The binder covers a surface of a Rhodothermales lipoprotein where the face of a sheet meets neighbouring loops and a short helical turn. Nonpolar side chains occupy one part of this surface and charged ones another. The binder is a 64-residue miniprotein that approaches mainly through its first two helices. All structures and outcomes here come from a structure prediction model, not from measurement, and real binding may differ.

Target sequence: MLRPLLLAALLPFVGCSAPAQVDPGDGPVIGPQIPSGPAAERSPDLDAARERWADAGLDAYTMTLQRICFCPSPDYTGPFEVTVRDGAVETVRLDGATVDDERGVSVDDLFALIEEAYERNAARVELEFHPELGYPTSLGIDYDTMMADEEIAYRVSDLRASDR

Starting binder: QPSLAAYLRSFYAIAEYRVERGRGSDEHREALEEAIRRQAEEDPEHREAYMALIERIRELFRRQ

Folding the sequences together gives this model.
Amino acid sequence: MLRPLLLAALLPFVGCSAPAQVDPGDGPVIGPQIPSGPAAERSPDLDAARERWADAGLDAYTMTLQRICFCPSPDYTGPFEVTVRDGAVETVRLDGATVDDERGVSVDDLFALIEEAYERNAARVELEFHPELGYPTSLGIDYDTMMADEEIAYRVSDLRASDR
Amino acid sequence: QPSLAAYLRSFYAIAEYRVERGRGSDEHREALEEAIRRQAEEDPEHREAYMALIERIRELFRRQ
């Protein structure tokens, strides 16, 4: 085994690359910080869909949720039966068994994910909404289309209002 | 610990979604097949099931 040669590596700072001078009246142009393609344009249907969902006033419902990604674990794929009460995930089931509720999301959480995707300049946002109730039936987000494994999608079906 | 069924459902859902959205490129299919082969190496007891899944995915991509 080679003995480690210790060395303080003094990085050579010999050539000061002079930082560009910034004039007080001509501040630098702040551009995109993410090395990705053009950001997705906001869907013209999103505001109307949110309004339909709010108008439906559902705070208790069940739905089938599927998550589609190269996820850290396939246990997050589902399909899950998600029970929402008071607007929040109450229980999540997979194949008839209760699982951790962290595997589920509510419709409000899905809308928040959509807003986050636009806020973070996702390269692709693909949306389908229920024609009457407005909830997302399909949501696909790709933050960088140059990387084949970056996409995540959610699918919602069989959403039904539930009694308290 | 994820089951065989969970892995098979997860990989196939990716394939179905990409084909459904019209993004069934050779690049996407090859990346998915490579991920499945890696999982088959981690779980050699079920290698035949993962190879059968790859063939199902190839057939799905051909039909798009």

In the starting model, the binder's Pro2, Ala6, Tyr7 and Ser10 gather around the target's Pro74. Further along helix 1, Ile14 and Tyr17 cover the target's Ile68, while Arg18, joined by Leu32 and Ala35 of helix 2, touches the target's Phe70. The binder's Glu20, Arg21 and Arg23 form salt bridges. Every edit is in the binder, and every residue numbered above 64 belongs to the target.

## Mutant 1

Together, p.Ala6Arg, p.Arg21Asn and p.Arg23Tyr have a strongly negative predicted effect. Ala6 rests against the target's Pro74, Arg21 pairs with Glu126 and Glu128, and Arg23, in the loop after helix 1, pairs with Glu126 and Glu151. The mutant has no reliable placement. Lost charge pairing or crowding near Pro74 could be responsible.

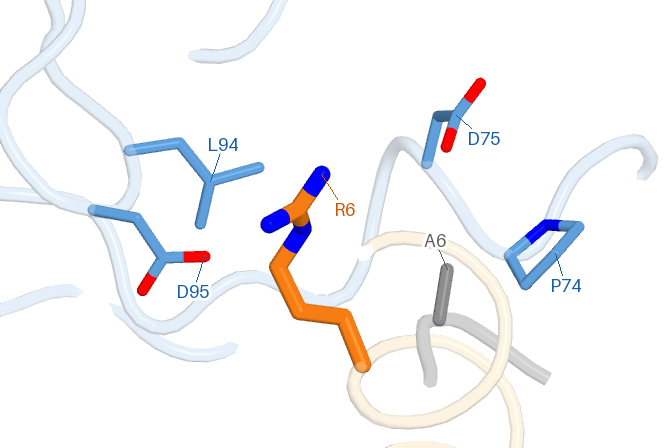
The p.Ala6Arg edit, overlaid on the earlier pose near Pro74, Asp75, Leu94 and Asp95, with the old side chain gray, the new one orange and target residues blue. These views use one predicted model apiece and draw its polar contacts as dashes; only those that persist from model to model count as bonds in the text.

## Mutant 2

The combination of p.Pro2Lys, p.Ile14Phe and p.Leu32Trp scores far below the running best. Pro2 lies against the target's Pro74 and Asp75, Ile14 against Ile68, Cys69 and Phe70, and Leu32 against Phe70. The model cannot place this mutant with confidence. Larger rings may overfill the space around Phe70, though no edit is isolated.

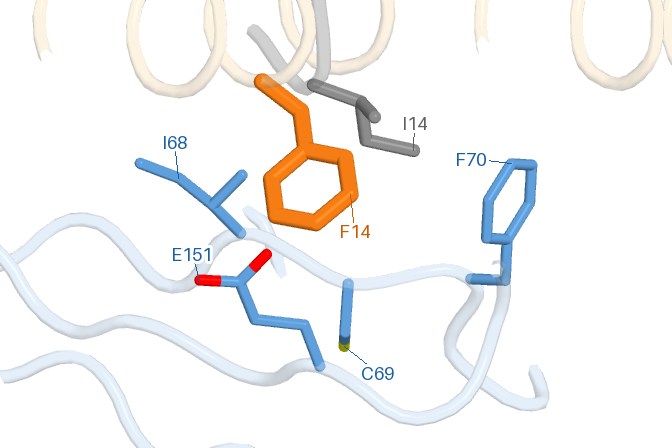
The p.Ile14Phe edit, overlaid on the earlier pose, with the target's Ile68, Cys69, Phe70 and Glu151.

## Mutant 3

Making p.Tyr17Lys, p.Arg18Leu and p.Leu32Gln is predicted to weaken binding greatly. Tyr17 covers the target's Ile68 and Ala153, Arg18 hydrogen-bonds to the backbone of Ala148, and both Arg18 and Leu32 touch Phe70. No dependable pose remains. The edits plausibly reverse the chemistry needed, making two nonpolar contacts polar while removing a hydrogen-bond donor.

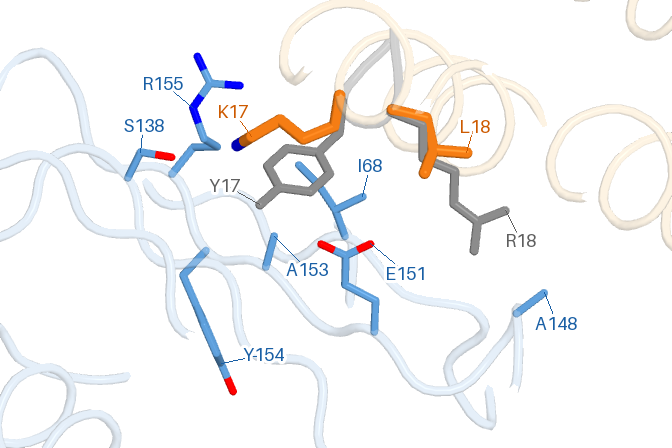
The p.Tyr17Lys and p.Arg18Leu edits, overlaid on the earlier pose, with target residues including Ile68, Ala148, Glu151 and Ala153.

## Mutant 4

The edit p.His28Phe is predicted to be harmless but no real help, and is not kept. In helix 2, His28 touches the target's Ala148, whereas phenylalanine meets Phe70. The binder's Arg18 gains a salt bridge to Glu151, but Ala35 loses Phe70, so the gains and losses may cancel.

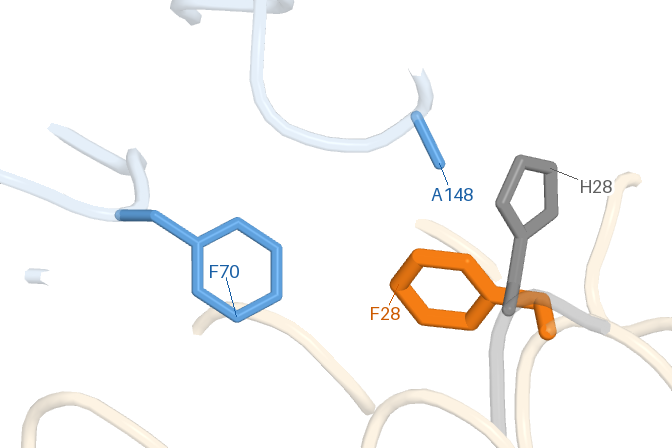
The p.His28Phe edit with the target's Phe70 and Ala148.

## Mutant 5

On its own, p.Ala13Leu is expected to hurt badly. Ala13, in helix 1, only grazes the target's Gln66 and Ile68. Leucine could in principle fill that gap, yet the modelled placement becomes uncertain. The contacts do not explain why.

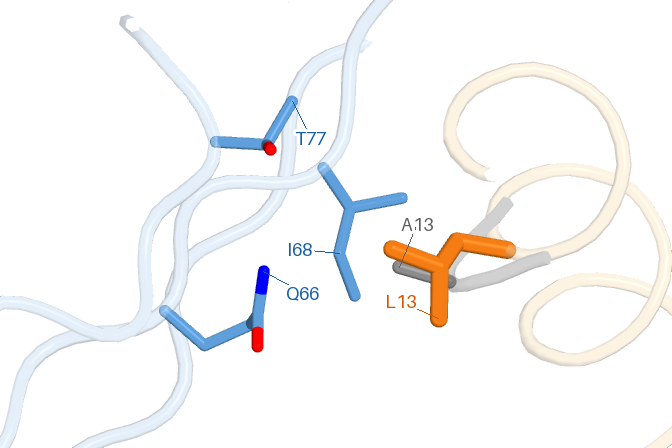
The p.Ala13Leu edit with the target's Gln66, Ile68 and Thr77.

## Mutant 6

With p.Tyr7Glu, the design scores below the running best. The tyrosine ring lies against the target's Pro74, which glutamate hardly reaches. The binder also loses the hydrogen bond from Ser10 to Thr77 and the contact of His28 with Ala148. Tyr17 and Arg21 gain contacts with Glu126, and Arg18 with Glu151, but these apparently fail to compensate.

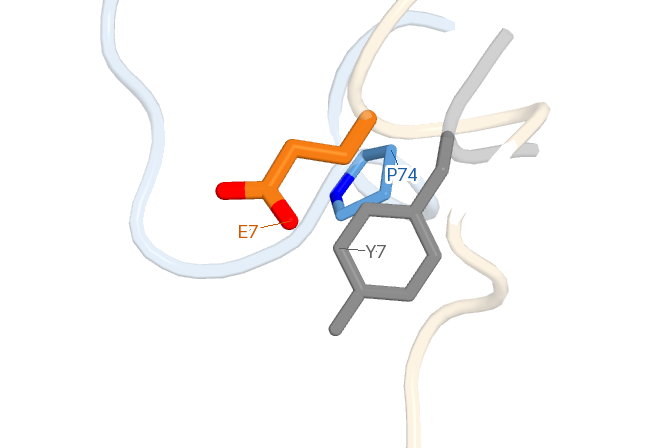
The p.Tyr7Glu edit beside the target's Pro74.

## Mutant 7

The predicted effect of p.Tyr7Lys is strongly negative. Again the ring against the target's Pro74 is removed, and this time no trustworthy pose is found. Since both charges fare poorly, the likely loss is the flat aromatic face, a common partner for proline.

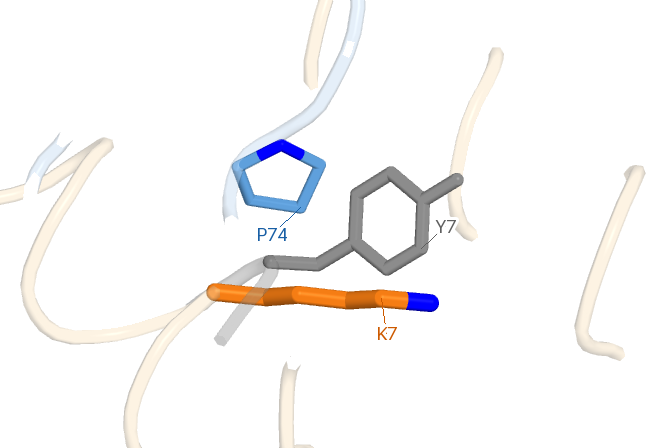
The p.Tyr7Lys edit beside the target's Pro74.

## Mutant 8

Combining p.Arg18Ala, p.Glu20Ser and p.Glu27Tyr is predicted to be very harmful. Arg18 engages the target's Phe70 and Ala148, Glu20 pairs with Arg155, and Glu27 in helix 2 has no stable partner on the target. The mutant's position is unresolved. Short side chains probably cannot bridge the same distances, but the blame cannot be divided.

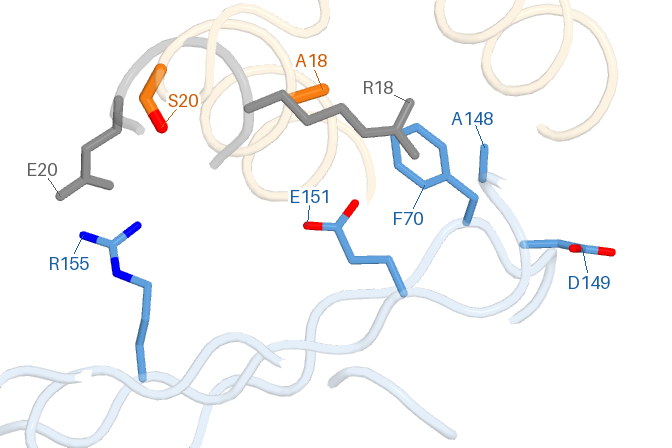
The p.Arg18Ala and p.Glu20Ser edits with the target's Phe70, Ala148, Asp149, Glu151 and Arg155.

## Mutant 9

The single edit p.Arg9Leu is expected to weaken binding sharply. Arg9, in helix 1, merely brushes the target's Gly78 and Asp95, yet with leucine the model finds no convincing arrangement. Positive charge near the aspartate may matter, although such faint contacts do not account for so large a drop.

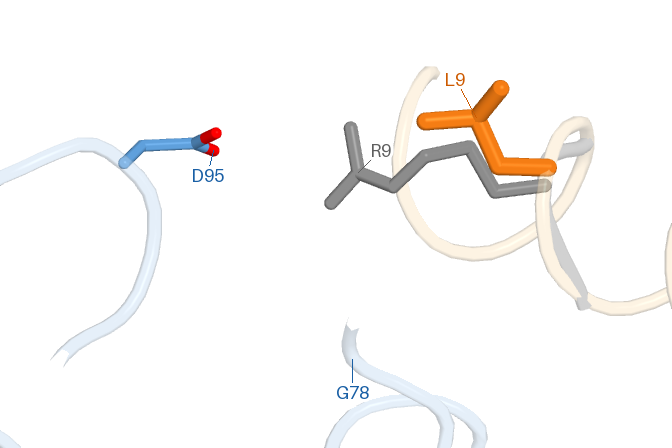
The p.Arg9Leu edit, overlaid on the earlier pose, with the target's Gly78 and Asp95.

## Mutant 10

The set p.Arg18Lys, p.Glu20Asp and p.Arg21Glu is expected to hurt. Lys18 gives up arginine's contacts with the target's Phe70 and Ala148 and pairs with Asp142 and Glu151. Asp20 and Glu21 hold no lasting contacts, so their predecessors' bridges to Arg155, Glu126 and Glu128 disappear.

The binder also shifts: Pro2 and Ala6 leave the target's Pro74, while Tyr7 gains Cys71 and Ser73. This alternative fit may soften the loss.

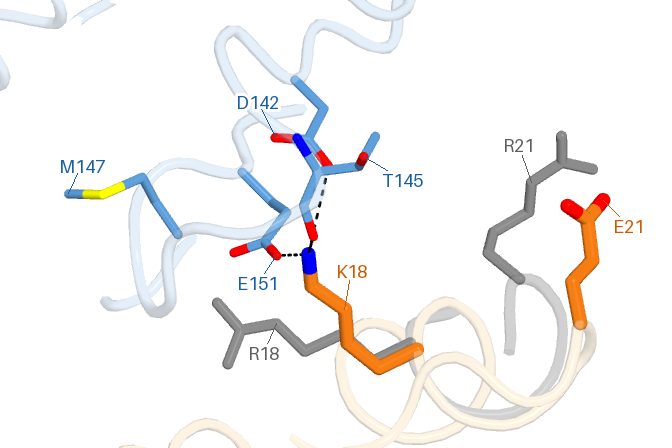
The p.Arg18Lys and p.Arg21Glu edits, with the old binder overlaid on the new pose, near the target's Asp142, Thr145, Met147 and Glu151.

## Mutant 11

A large negative effect is predicted for p.Leu32Gly. Leu32 presses against the target's Phe70, and without it the binder has no well-defined placement. Glycine offers no side chain to cover the ring and may also loosen helix 2.

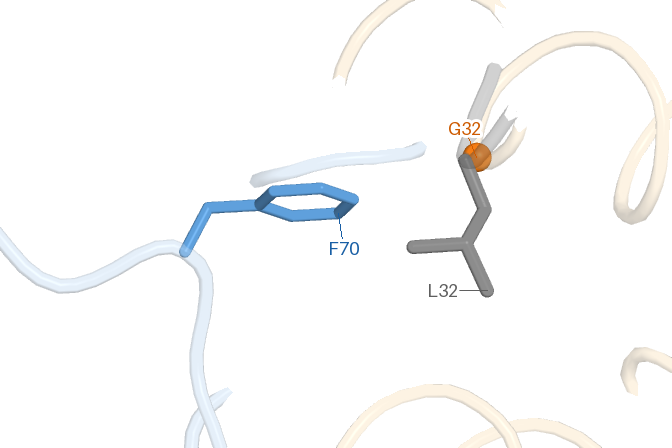
The p.Leu32Gly edit, overlaid on the earlier pose, beside the target's Phe70.

## Mutant 12

A mutant carrying p.Pro2Glu, p.Glu27Gln and p.Leu32Phe scores far below the running best. Pro2 touches the target's Pro74 and Asp75, Leu32 touches Phe70, and Glu27 has no steady contact. The new pose is too uncertain to read. Glu2 might repel Asp75, or Phe32 might fit poorly where leucine sat.

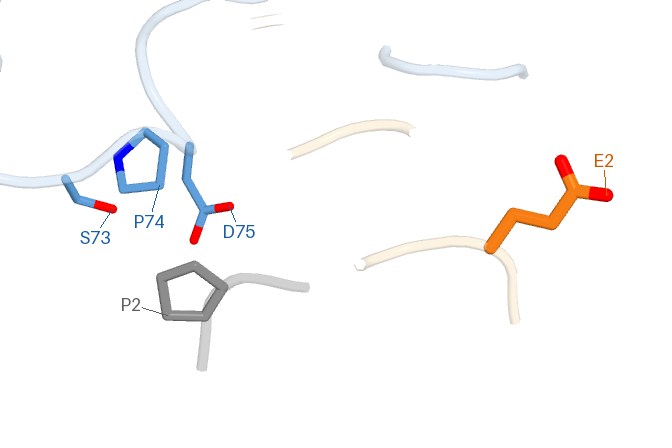
The p.Pro2Glu edit, overlaid on the earlier pose, with the target's Ser73, Pro74 and Asp75.

## Mutant 13

Together, p.Ala13Leu, p.Ala31Phe and p.Glu34Gly are predicted to strengthen binding, and all three are carried forward. Leu13 now sits against the target's Gln66 and Ile68, which alanine only grazed. In helix 2, Phe31 reaches Phe70, Ala148 and Asp149, where alanine had no stable contact. Position 34 stays off the target. The binder's Tyr17 gains a hydrogen bond to Glu126 and a contact with Glu151, while His28 loosens from Ala148.

Because p.Ala13Leu alone was predicted to be very harmful, its effect evidently depends on the other edits. Phe31 may steady the pose enough to accommodate it, but neither helix 2 edit is tested alone.

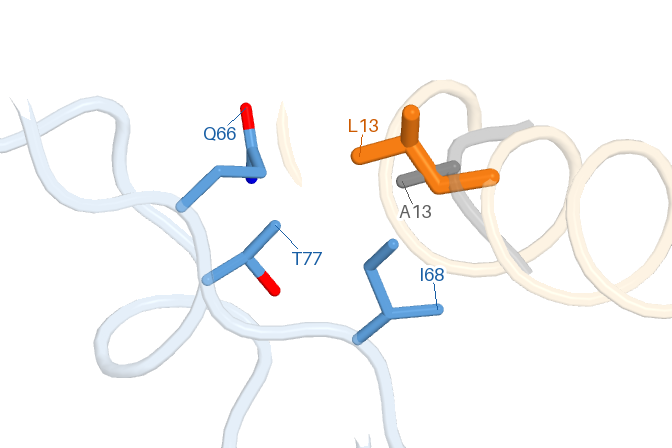
The p.Ala13Leu edit with the target's Gln66, Ile68 and Thr77.

## Mutant 14

Adding p.Phe11Tyr, p.Arg18Tyr and p.Glu20Leu to the new running best is expected to hurt severely. Phe11 skims the target's Phe70, Arg18 hydrogen-bonds to the Ala148 backbone, and Glu20 pairs with Arg155. The model settles on no credible pose. Leucine cannot keep that salt bridge, and tyrosine may miss the backbone, but neither cause is isolated.

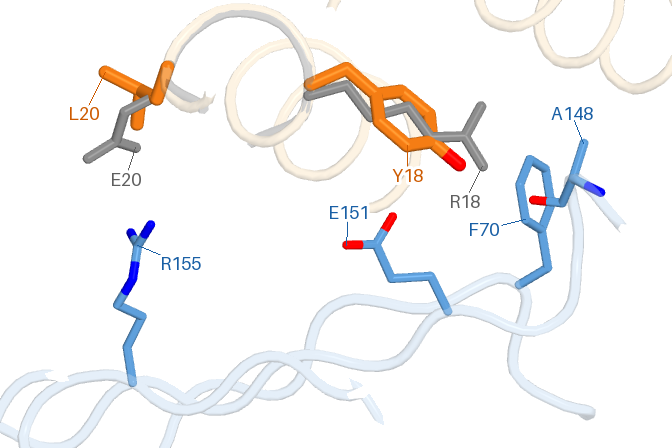
The p.Arg18Tyr and p.Glu20Leu edits, overlaid on the earlier pose, with the target's Phe70, Ala148, Glu151 and Arg155.

## Mutant 15

The edit p.Arg21Leu is predicted to weaken binding substantially. Arg21, late in helix 1, forms salt bridges with the target's Glu126 and Glu128 despite the like charge of nearby Arg155. Leucine makes only glancing contact with Glu126 and Glu151, and the binder's Tyr17 loses its hydrogen bond to Glu126. These acidic residues appear to favor a long, positive partner.

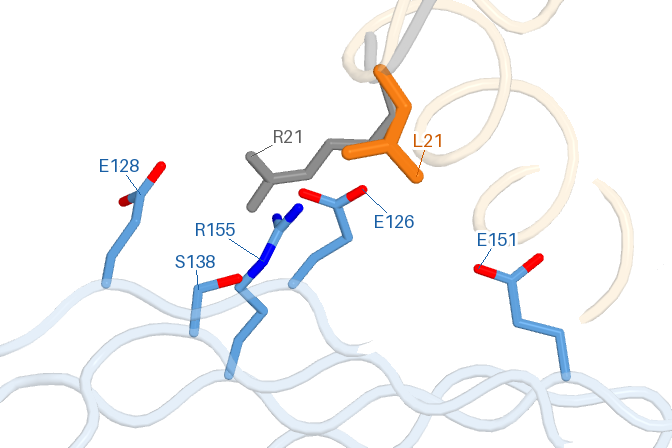
The p.Arg21Leu edit with the target's Glu126, Glu128, Ser138, Glu151 and Arg155.

## Mutant 16

With p.Arg21Tyr, the predicted effect is strongly negative. The bridges to the target's Glu126 and Glu128 cannot form, and the binder's placement becomes unreliable. Bulk and a hydroxyl group seem to be no substitute for arginine's charge.

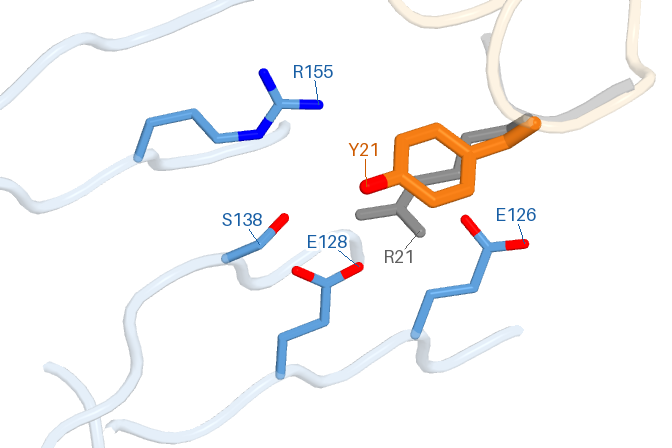
The p.Arg21Tyr edit, overlaid on the earlier pose, with the target's Glu126, Glu128, Ser138 and Arg155.

## Mutant 17

Applied to the running best, p.His28Phe is predicted to be helpful and is kept. His28 by now scarcely reaches the target's Ala148, while Phe28 lies against Phe70. The binder's Tyr17 loses its contact with Glu151. The same edit made no clear difference earlier. Here histidine has less to give up, and Phe28 may combine with Phe31 and Leu32 to enclose the target's ring.

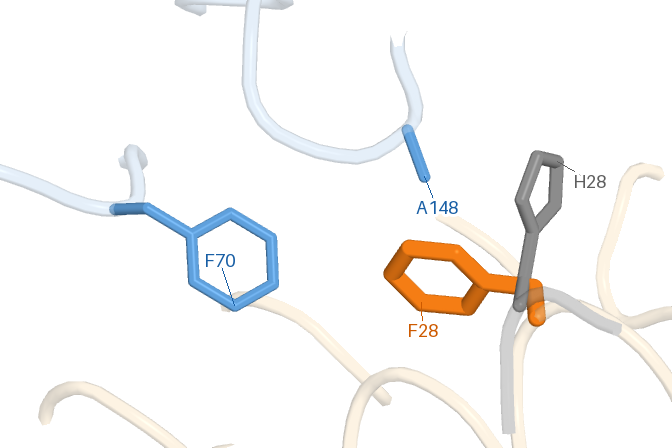
The p.His28Phe edit with the target's Phe70 and Ala148.

## Mutant 18

The combination of p.Tyr7Phe, p.Glu20Arg and p.Phe28Asn scores far below the running best. Tyr7 meets the target's Pro74, Glu20 pairs with Arg155, and Phe28 meets Phe70. No firm pose emerges. Arg20 could repel Arg155 and Asn28 would offer Phe70 less cover, so this says little about whether position 7 needs its hydroxyl.

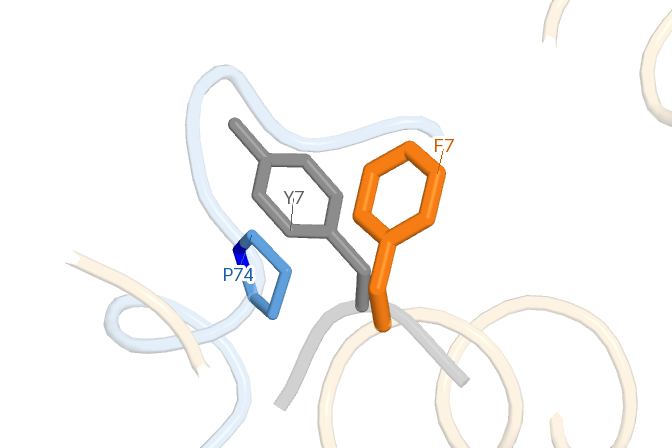
The p.Tyr7Phe edit beside the target's Pro74.

## The resulting design

Mutant 17 is the best overall, carrying p.Ala13Leu, p.His28Phe, p.Ala31Phe and p.Glu34Gly. It scores far above the start, and its interface is predicted with confidence.

Final binder: QPSLAAYLRSFYLIAEYRVERGRGSDEFREFLEGAIRRQAEEDPEHREAYMALIERIRELFRRQ

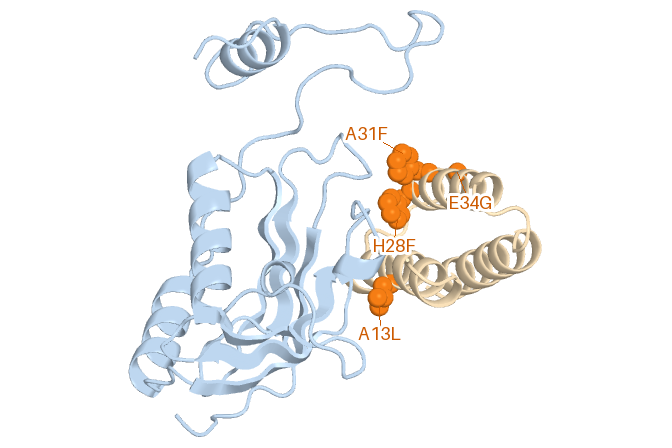
The whole final complex, with the target pale blue, the binder pale orange and the side chains that differ from the start as orange spheres.

## What the target wants

The predictions favor nonpolar cover around the target's Phe70, supplied by the binder's Ile14, Phe28, Phe31 and Leu32. Both gains add a ring here from helix 2. Every mutant replacing Leu32 fares much worse, though only glycine is tested alone. Over the target's Ile68, the best model uses Tyr17 and Leu13, the latter favored only in company with the edits at 31 and 34.

At the target's Pro74, the predictions favor aromatic Tyr7 over a charged residue, flanked by Pro2, Ala6 and Ser10, which hydrogen-bonds to Thr77. Arg9 is also worth keeping, and in the final model it hydrogen-bonds to the target's Gln66.

The charged region favors complementary partners, most clearly the binder's Arg21 facing Glu126 and Glu128. Arg18 (to the Ala148 backbone and Glu151), Glu20 (to Arg155) and Arg23 (to Glu126 and Glu151) complete the network, though these are only changed in groups. The predictions argue against neutralizing these charges, stripping cover from Pro74 or Phe70, or assuming that an edit behaves alike in every background.